# Fitting a nanobody to a Pantoea XRE family regulator

We began with a nanobody of 121 residues, modelled against an XRE family transcriptional regulator from an unclassified Pantoea. It sat across a short target helix and the neighbouring loops, using all three of its binding loops, the CDRs, and part of its framework. Everything said here about structure and binding was drawn from computed predictions, with nothing measured.

The target: MDGHTSPARFLAYLLTEHDISETQLCDRCGLDSDIAWAFLAGHLPVTQTLAEQLGTVFHSPGFWLTRQAIWMRARSDADAQAGCDGTPPC

The starting nanobody: QVQLVESGGGSVQAGGSLRLSCAASGVELNELFVGWFRQAPGKQREFVAAIGRKGDTEYYADSVKGRFTITRDNAKNTMYLQMDSLKPEDTAVYYCNALFQLSIGAYLKYWGQGTQVTVSS

In silico complex, binder last:
């Protein structure tokens, strides 16, 4: 799979694929509901804590951290192609 | 009308401490998912810390975990970021951020104007 799919969008895919509700996600992974919806909305990065929580159910903690790193690199490459100095658009 | 106003920024030496405040008006802070982001010149804006409405769950970027503490005082309608053991790489404009949840994937977003933090070595 390409590096352009954010970790949040990938999690949303997994929830749909496995017919898991946001409530079930929170219960199974031990997630705060506010953190879960903010993450799924694309506002929060994968942190070590979130990676460990998601990795208990989906893949592994390392998987989520790696996916975050790949996503961040892909966005940085797009900025470099546009002549940006690494500053995201406002 | 909702406003978020940051304060408490300034200059400190490495190893020092600062406390940032974010005062909310036009909305009750306990109805919002609130947090802090920061942006250094020439870098992407990055997440720093957040605290949930319910249960007071705290979430931190890995680069600040153990050094920064986010708290919320609903009586003062104010959120705080206690920053300890500051490093030169913490130099940035810090923005208060708040989200009001409408539904899954939908929200109203509010930003403050930012406060400068400068850490000298």

Numbering ran sequentially along each chain, without an antibody scheme. In the middle of the interface, the binder's Phe33 covered target Asp34, Ile35, Trp37, Ala38 and Leu44. On one side, CDR3 gathered Leu99, Gln101 and Tyr107 around the target's Trp37. On the other, CDR2 paired Arg53 with target Asp34 and laid Tyr59 against target Ile35, while framework Phe47 rested on target Leu44 and Pro45.

A script chose the changes, and each variant was compared with its parent, the best design up to that point.

## Leu99Gln

Changing Leu99 to glutamine in CDR3 decreased predicted affinity sharply. The leucine had rested against the target's Trp37 and His43, whereas the variant could not be placed reliably. A polar amide was probably a poor substitute for a hydrocarbon beside those rings.

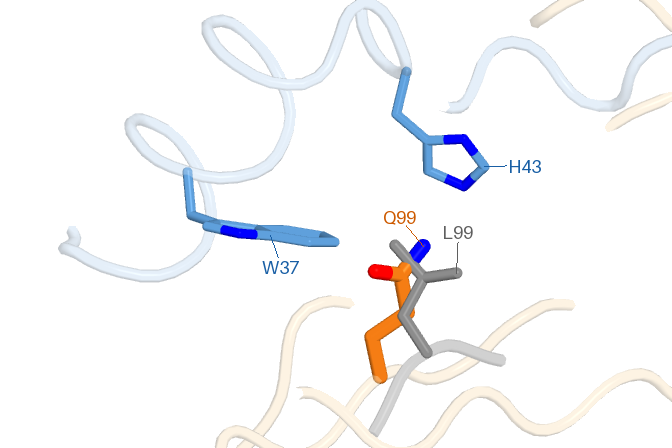
Leu99Gln is shown with the old side chain in gray, the new one in orange, and target Trp37 and His43 in blue. Here and below, any dashes link polar atoms that lie close in one sampled model; the discussion ignores those that don't recur across predictions.

## Phe33Met, Thr57Tyr and Tyr59Asn

Together, Phe33Met, Thr57Tyr and Tyr59Asn brought a large decrease in predicted affinity. They replaced the central CDR1 ring, a CDR2 threonine hydrogen-bonded to target Asp32, and the tyrosine on target Ile35. No dependable pose emerged, and the blame could not be divided.

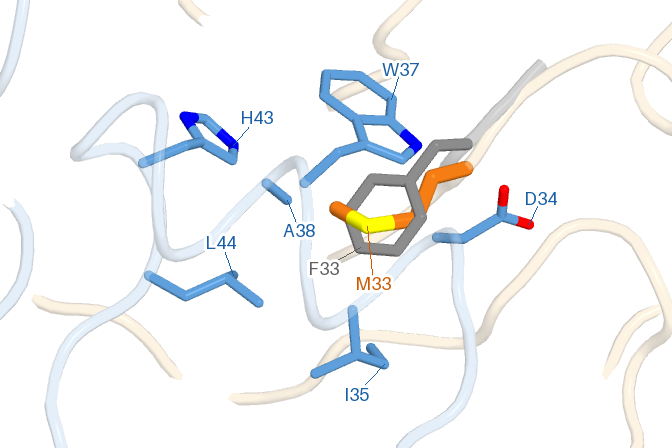
Phe33Met appears among target Asp34, Ile35, Trp37, Ala38, His43 and Leu44.

## Tyr59Phe

With Tyr59Phe alone, predicted affinity decreased. The ring kept target Ile35 and added Leu44, Thr47 and Leu50, while binder Arg45 reached target Pro89. Those extra contacts did not explain the loss, and the missing hydroxyl had shown no hydrogen bond to the target in this parent.

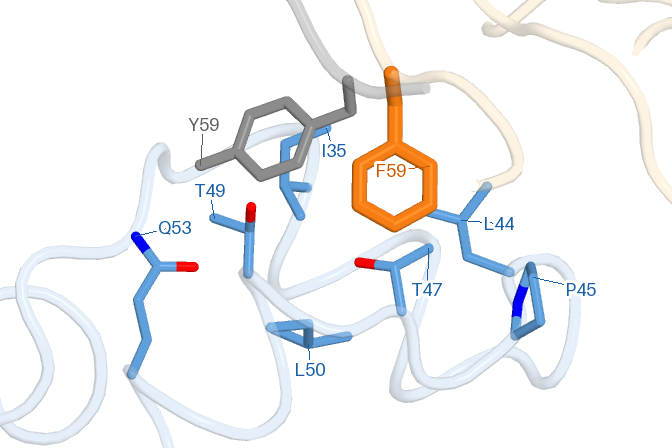
Tyr59Phe is drawn with nearby target residues, including Ile35, Leu44, Thr47 and Leu50.

## Lys54His, Tyr59Lys and Lys109Asn

Predicted affinity decreased steeply with Lys54His, Tyr59Lys and Lys109Asn. The original lysines, in CDR2 and CDR3, had only grazed target Asp34 and His43, respectively. Putting a charge beside the target's hydrophobic Ile35 was therefore a plausible cause, although the variant gave no trustworthy structure to examine.

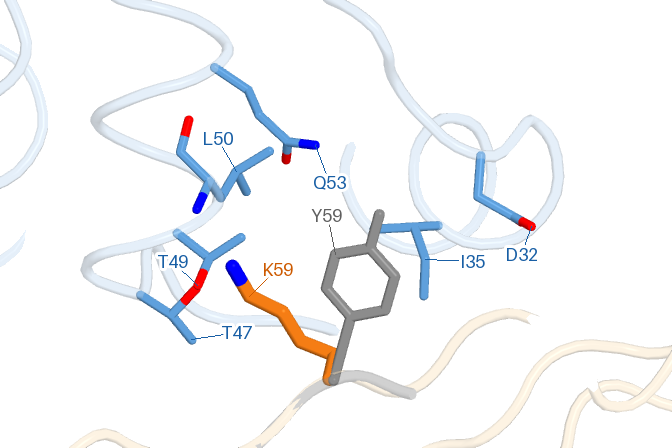
Tyr59Lys is laid onto the parent's pose, near target Asp32, Ile35, Thr49 and Gln53.

## Arg53Lys, Tyr59Trp and Tyr107Phe

The combination of Arg53Lys, Tyr59Trp and Tyr107Phe greatly decreased predicted affinity. Binder Arg53 had held target Asp34 through a salt bridge and a backbone hydrogen bond, Tyr59 had met target Ile35, and Tyr107 had covered target Trp37 and Ala41. Each change preserved charge or aromatic character, yet together they left the pose uncertain.

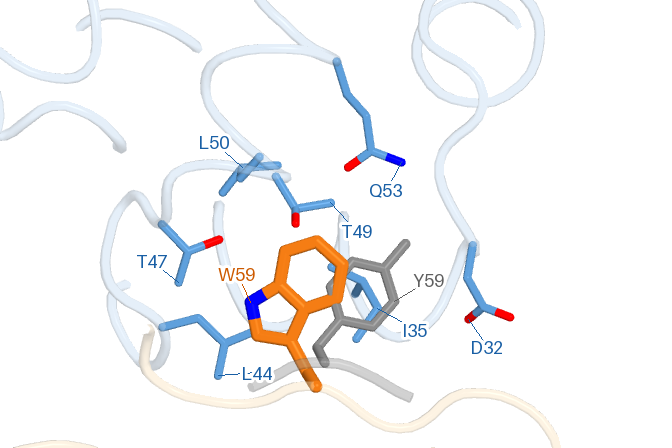
Tyr59Trp is shown near target Ile35, Leu44, Thr49 and Gln53.

## Phe33Trp and Tyr107Thr

Pairing Phe33Trp with Tyr107Thr decreased predicted affinity by a wide margin, and no reliable placement was found. Tryptophan may have crowded the surface around target Ile35 and Ala38, and threonine may have been too short to reach target Trp37 and Ala41. Either or both could have mattered.

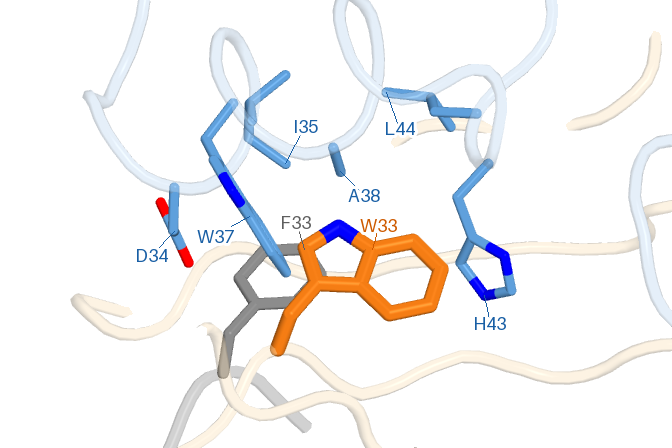
Phe33Trp is seen with target Asp34, Ile35, Trp37, Ala38, His43 and Leu44.

## Tyr59Lys, Leu99Phe and Tyr107Phe

A large decrease in predicted affinity followed Tyr59Lys, Leu99Phe and Tyr107Phe. These changes altered both flanks at once, where the parent had contacted target Ile35 on one side and Trp37, Ala41 and His43 on the other. Without a credible pose, the variant said little about any single change.

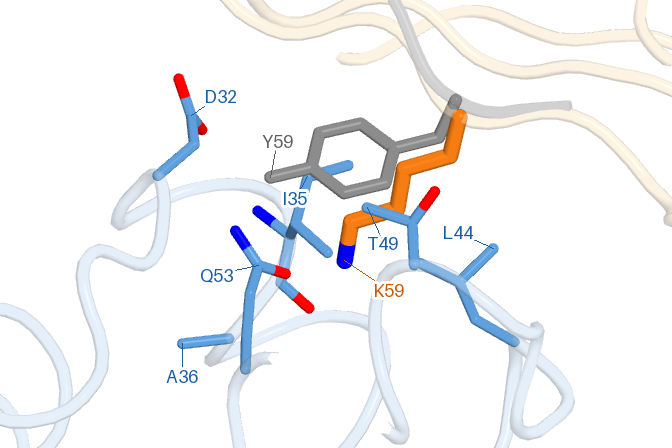
Tyr59Lys is superimposed on the parent's pose beside target Asp32, Ile35, Leu44 and Gln53.

## Lys54Arg

Lys54Arg left predicted affinity essentially unchanged. Lysine and arginine alike only brushed the target's Asp34, so one positive side chain replaced another at the rim. The starting design remained the parent.

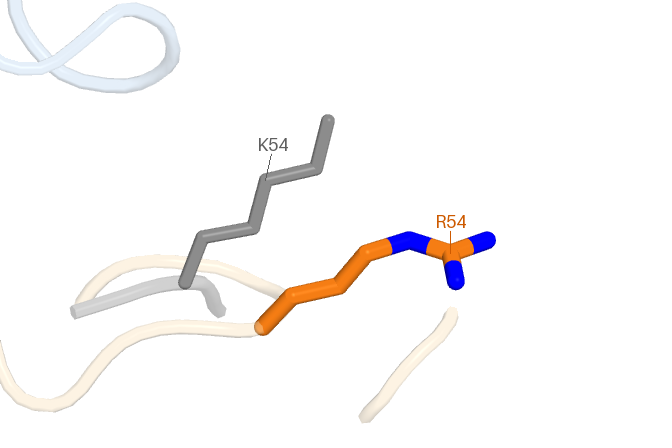
Lys54Arg appears alone, with no target residue close enough to be drawn.

## Phe33Val

Predicted affinity also held steady with Phe33Val. The smaller side chain kept target Asp34 and Trp37 but gave up Ile35, Ala38 and Leu44. Binder Leu99 picked up target Ala38, which perhaps compensated in part. The change was not carried forward.

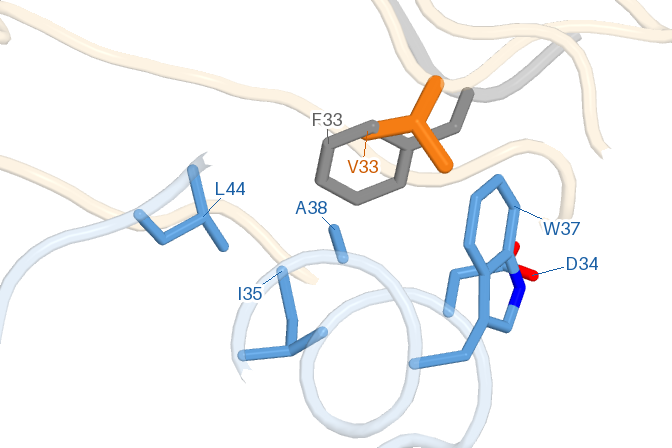
Phe33Val is shown against target Asp34, Ile35, Trp37, Ala38 and Leu44.

## Thr57Ser, Leu99Tyr and Lys109Arg

Introducing Thr57Ser, Leu99Tyr and Lys109Arg decreased predicted affinity. Tyr99 stayed on target Trp37 and His43 and added a hydrogen bond to the histidine. However, Ser57 lost the bond to target Asp32, and Arg109 merely skimmed target His43, Pro89 and Cys90.

The nanobody also shifted. Its Tyr59 gained target Thr49 and a hydrogen bond to Gln53, but its Phe33 left target Trp37, and its Asp62 lost target Thr47 and a bond to the Gln48 backbone. The new interactions apparently did not repay the losses.

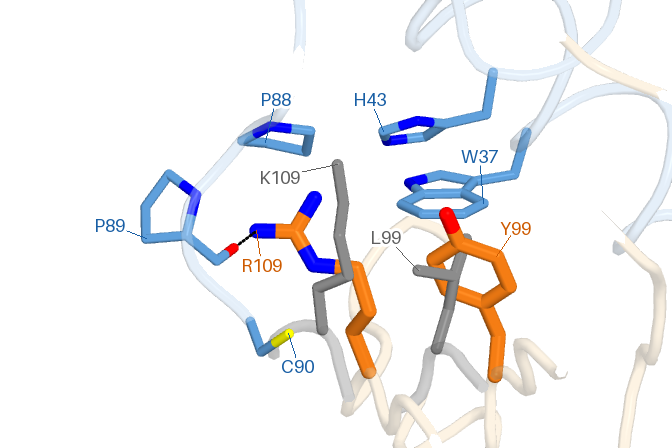
Leu99Tyr and Lys109Arg are drawn with target Trp37, His43, Pro88, Pro89 and Cys90.

## Tyr59Trp

By itself, Tyr59Trp decreased predicted affinity sharply. The tryptophan retained target Ile35 and reached Thr49, but the pose moved, suggesting that the double ring was too bulky for the original fit. This change could have accounted for much of the loss in the earlier variant containing it.

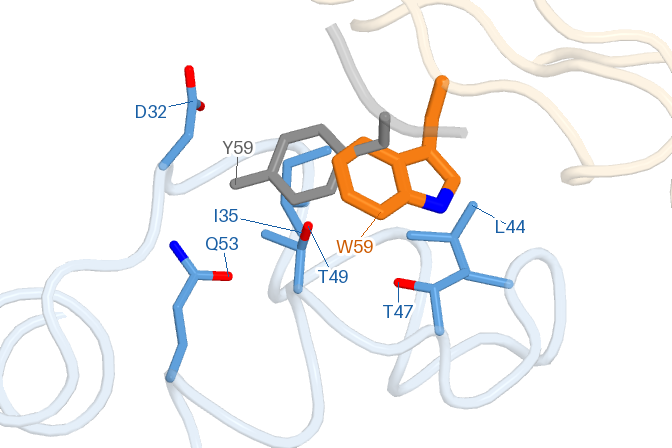
Tyr59Trp appears beside target Asp32, Ile35, Leu44, Thr47, Thr49 and Gln53.

## Tyr59Met

Tyr59Met made no appreciable difference to predicted affinity. Methionine kept target Ile35 and extended to Leu44 and Thr47, so an aromatic ring seemed dispensable here. A flexible hydrophobic chain may have adapted where phenylalanine and tryptophan could not. The parent kept its tyrosine.

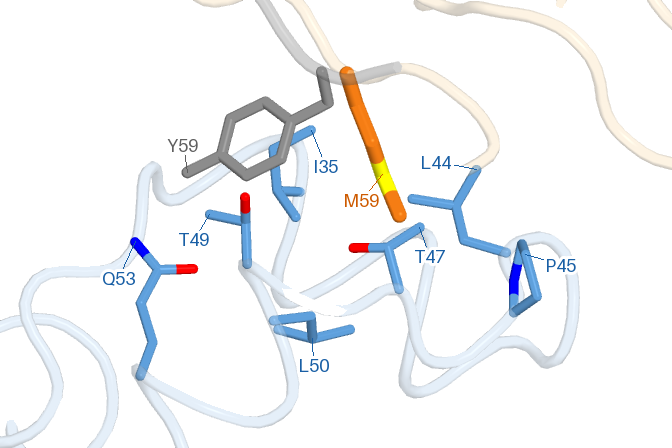
Tyr59Met is shown among target residues including Ile35, Leu44 and Thr47.

## Leu99Phe

With Leu99Phe alone, predicted affinity increased, and this variant became the parent. Phenylalanine retained the leucine's contacts with target Trp37 and His43 and added Ala38 and Ala41. Alanines leave room above a helix, and the broader ring probably filled that space between the target's aromatic side chains.

Elsewhere, binder Phe47 gained target Thr47, binder Tyr59 gained target Thr49, and binder Arg53 formed a hydrogen bond to target Ser33. The binder's Phe33 and Thr57 released target Trp37 and Asp32, respectively. In hindsight, the earlier loss with Leu99Phe probably depended on its companions, Tyr59Lys and Tyr107Phe.

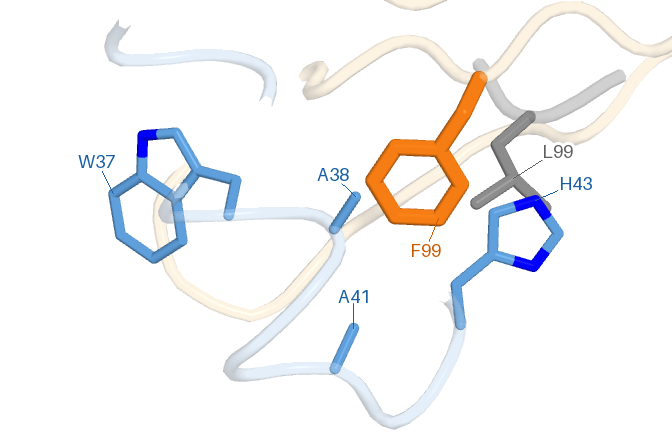
Leu99Phe is seen with target Trp37, Ala38, Ala41 and His43.

## Tyr59His and Tyr107Val

On the new parent, Tyr59His with Tyr107Val greatly decreased predicted affinity. By then Tyr59 lay against target Ile35, Thr49, Leu50 and Gln53, with a hydrogen bond to the last, while Tyr107 still covered target Trp37 and Ala41. Shrinking both probably removed too much packing, and the variant had no well-defined pose.

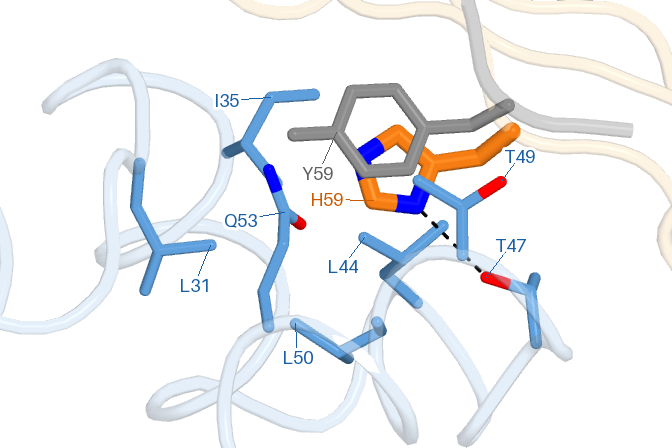
Tyr59His is drawn near target Ile35, Thr49, Leu50 and Gln53.

## Glu31Thr, Lys54Arg and Gln101Arg

Glu31Thr, Lys54Arg and Gln101Arg together increased predicted affinity, and all three were kept. Binder position 101 stayed against target Trp37 but exchanged a hydrogen bond to it for a salt bridge with target Glu22. Arginine suits such a site because it can lie along a ring while reaching an acid.

Neither residue at CDR1 position 31 made steady contact, and position 54 loosened its contact with target Asp32. Gln101Arg was thus the likeliest contributor, though no variant isolated it.

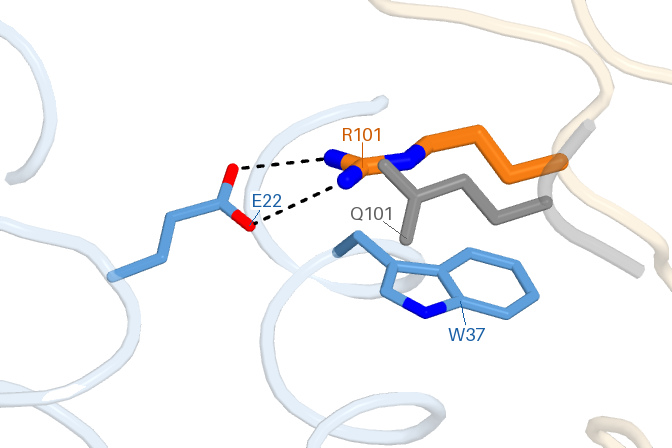
Gln101Arg is shown with target Glu22 and Trp37.

## Glu58Ser and Lys109Asn

Predicted affinity increased with Glu58Ser and Lys109Asn, and both passed into the parent. CDR2 position 58 only grazed target Thr49 before and after, while Asn109 touched target His43 more lightly than the lysine had. The contacts did not explain the gain, though removing charges from the rim may have helped.

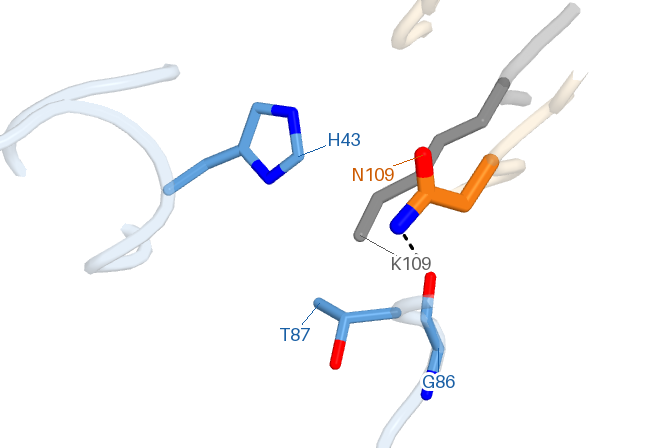
Lys109Asn appears near target His43, Gly86 and Thr87.

## Phe33Val, Asp56Gly and Asn109Val

Combining Phe33Val, Asp56Gly and Asn109Val decreased predicted affinity. Val33 kept target Ile35 and gained Asp34 but lost Ala38, His43 and Leu44. Val109 settled against target His43, and CDR2 position 56 still had no steady contact. Binder Arg53 gained a salt bridge with target Asp34 while losing hydrogen bonds to Asp32, Ser33 and Asp34, possibly a poor exchange.

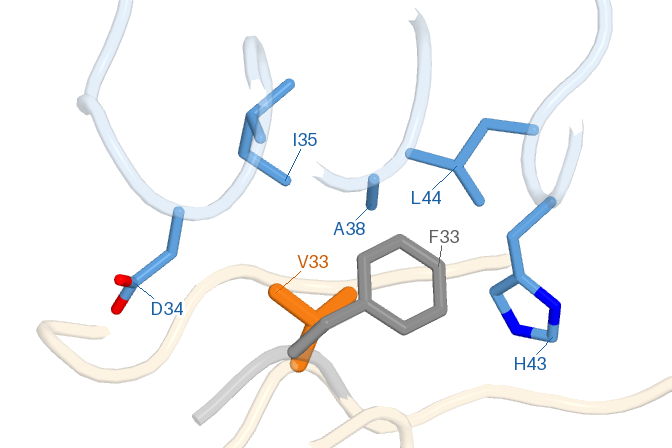
Phe33Val is drawn with target Asp34, Ile35, Ala38, His43 and Leu44.

## Phe33Val and Phe100Leu

Phe33Val with Phe100Leu likewise decreased predicted affinity. Val33 again gave up target Ala38, His43 and Leu44, and CDR3 position 100 lost its faint contact with target Trp37. Binder Arg53 lost its bond to target Ser33, and binder Arg54 lost the salt bridge it had made with target Asp32 in this parent.

Valine had been tolerated at the start, so the ring at position 33 may have mattered more once the interface had rearranged. The accompanying changes left that unproven.

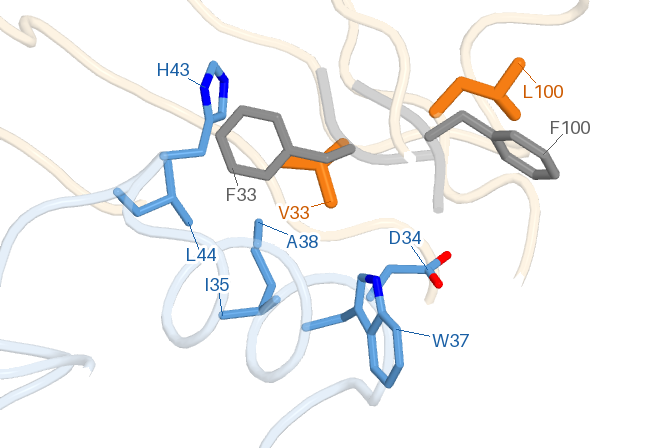
Phe33Val and Phe100Leu are shown with target Asp34, Ile35, Trp37, Ala38, His43 and Leu44.

## Glu31Thr, Lys54Arg, Glu58Ser, Leu99Phe, Gln101Arg and Lys109Asn together

The best design carried these six changes, and its predicted affinity had increased greatly over the start, with a confidently modelled interface.

Its sequence: QVQLVESGGGSVQAGGSLRLSCAASGVELNTLFVGWFRQAPGKQREFVAAIGRRGDTSYYADSVKGRFTITRDNAKNTMYLQMDSLKPEDTAVYYCNAFFRLSIGAYLNYWGQGTQVTVSS

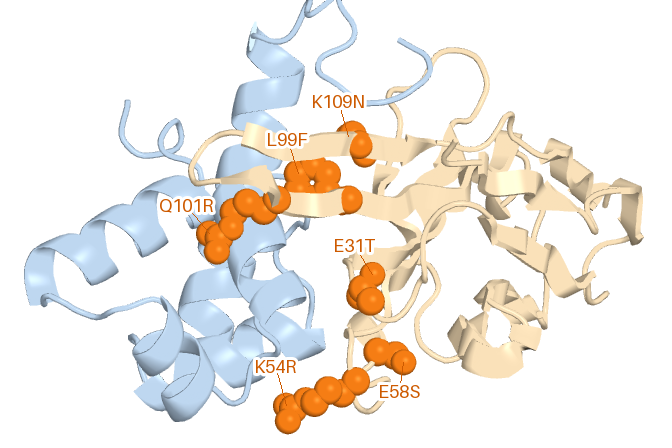
The whole final complex is shown with the target in pale blue, the binder in pale orange and the changed side chains as orange spheres.

So what did this target want from a binder? The predictions favored hydrophobic cover over its Trp37, Ala38, Ala41 and His43, supplied by binder Phe99 with Tyr107 alongside. Leu99Phe was the only change that increased predicted affinity when tried alone. The favored design also kept Phe33 and Phe47 around target Leu44, and Tyr59 against target Ile35 and Gln53, although methionine at 59 had served about as well in the starting design.

Around that core, the predictions favored arginines facing the target's acidic patches: binder Arg101 at target Glu22, and binder Arg53 and Arg54 along target Asp32 to Asp34. Neutral polar residues at binder positions 58 and 109 were favored as a pair.

The predictions argued against glutamine at binder position 99, and against tryptophan or, less severely, phenylalanine at 59. On the weaker evidence of combined changes, they also discouraged lysine, asparagine or histidine at 59, replacing Tyr107, and shrinking Phe33 in the final interface.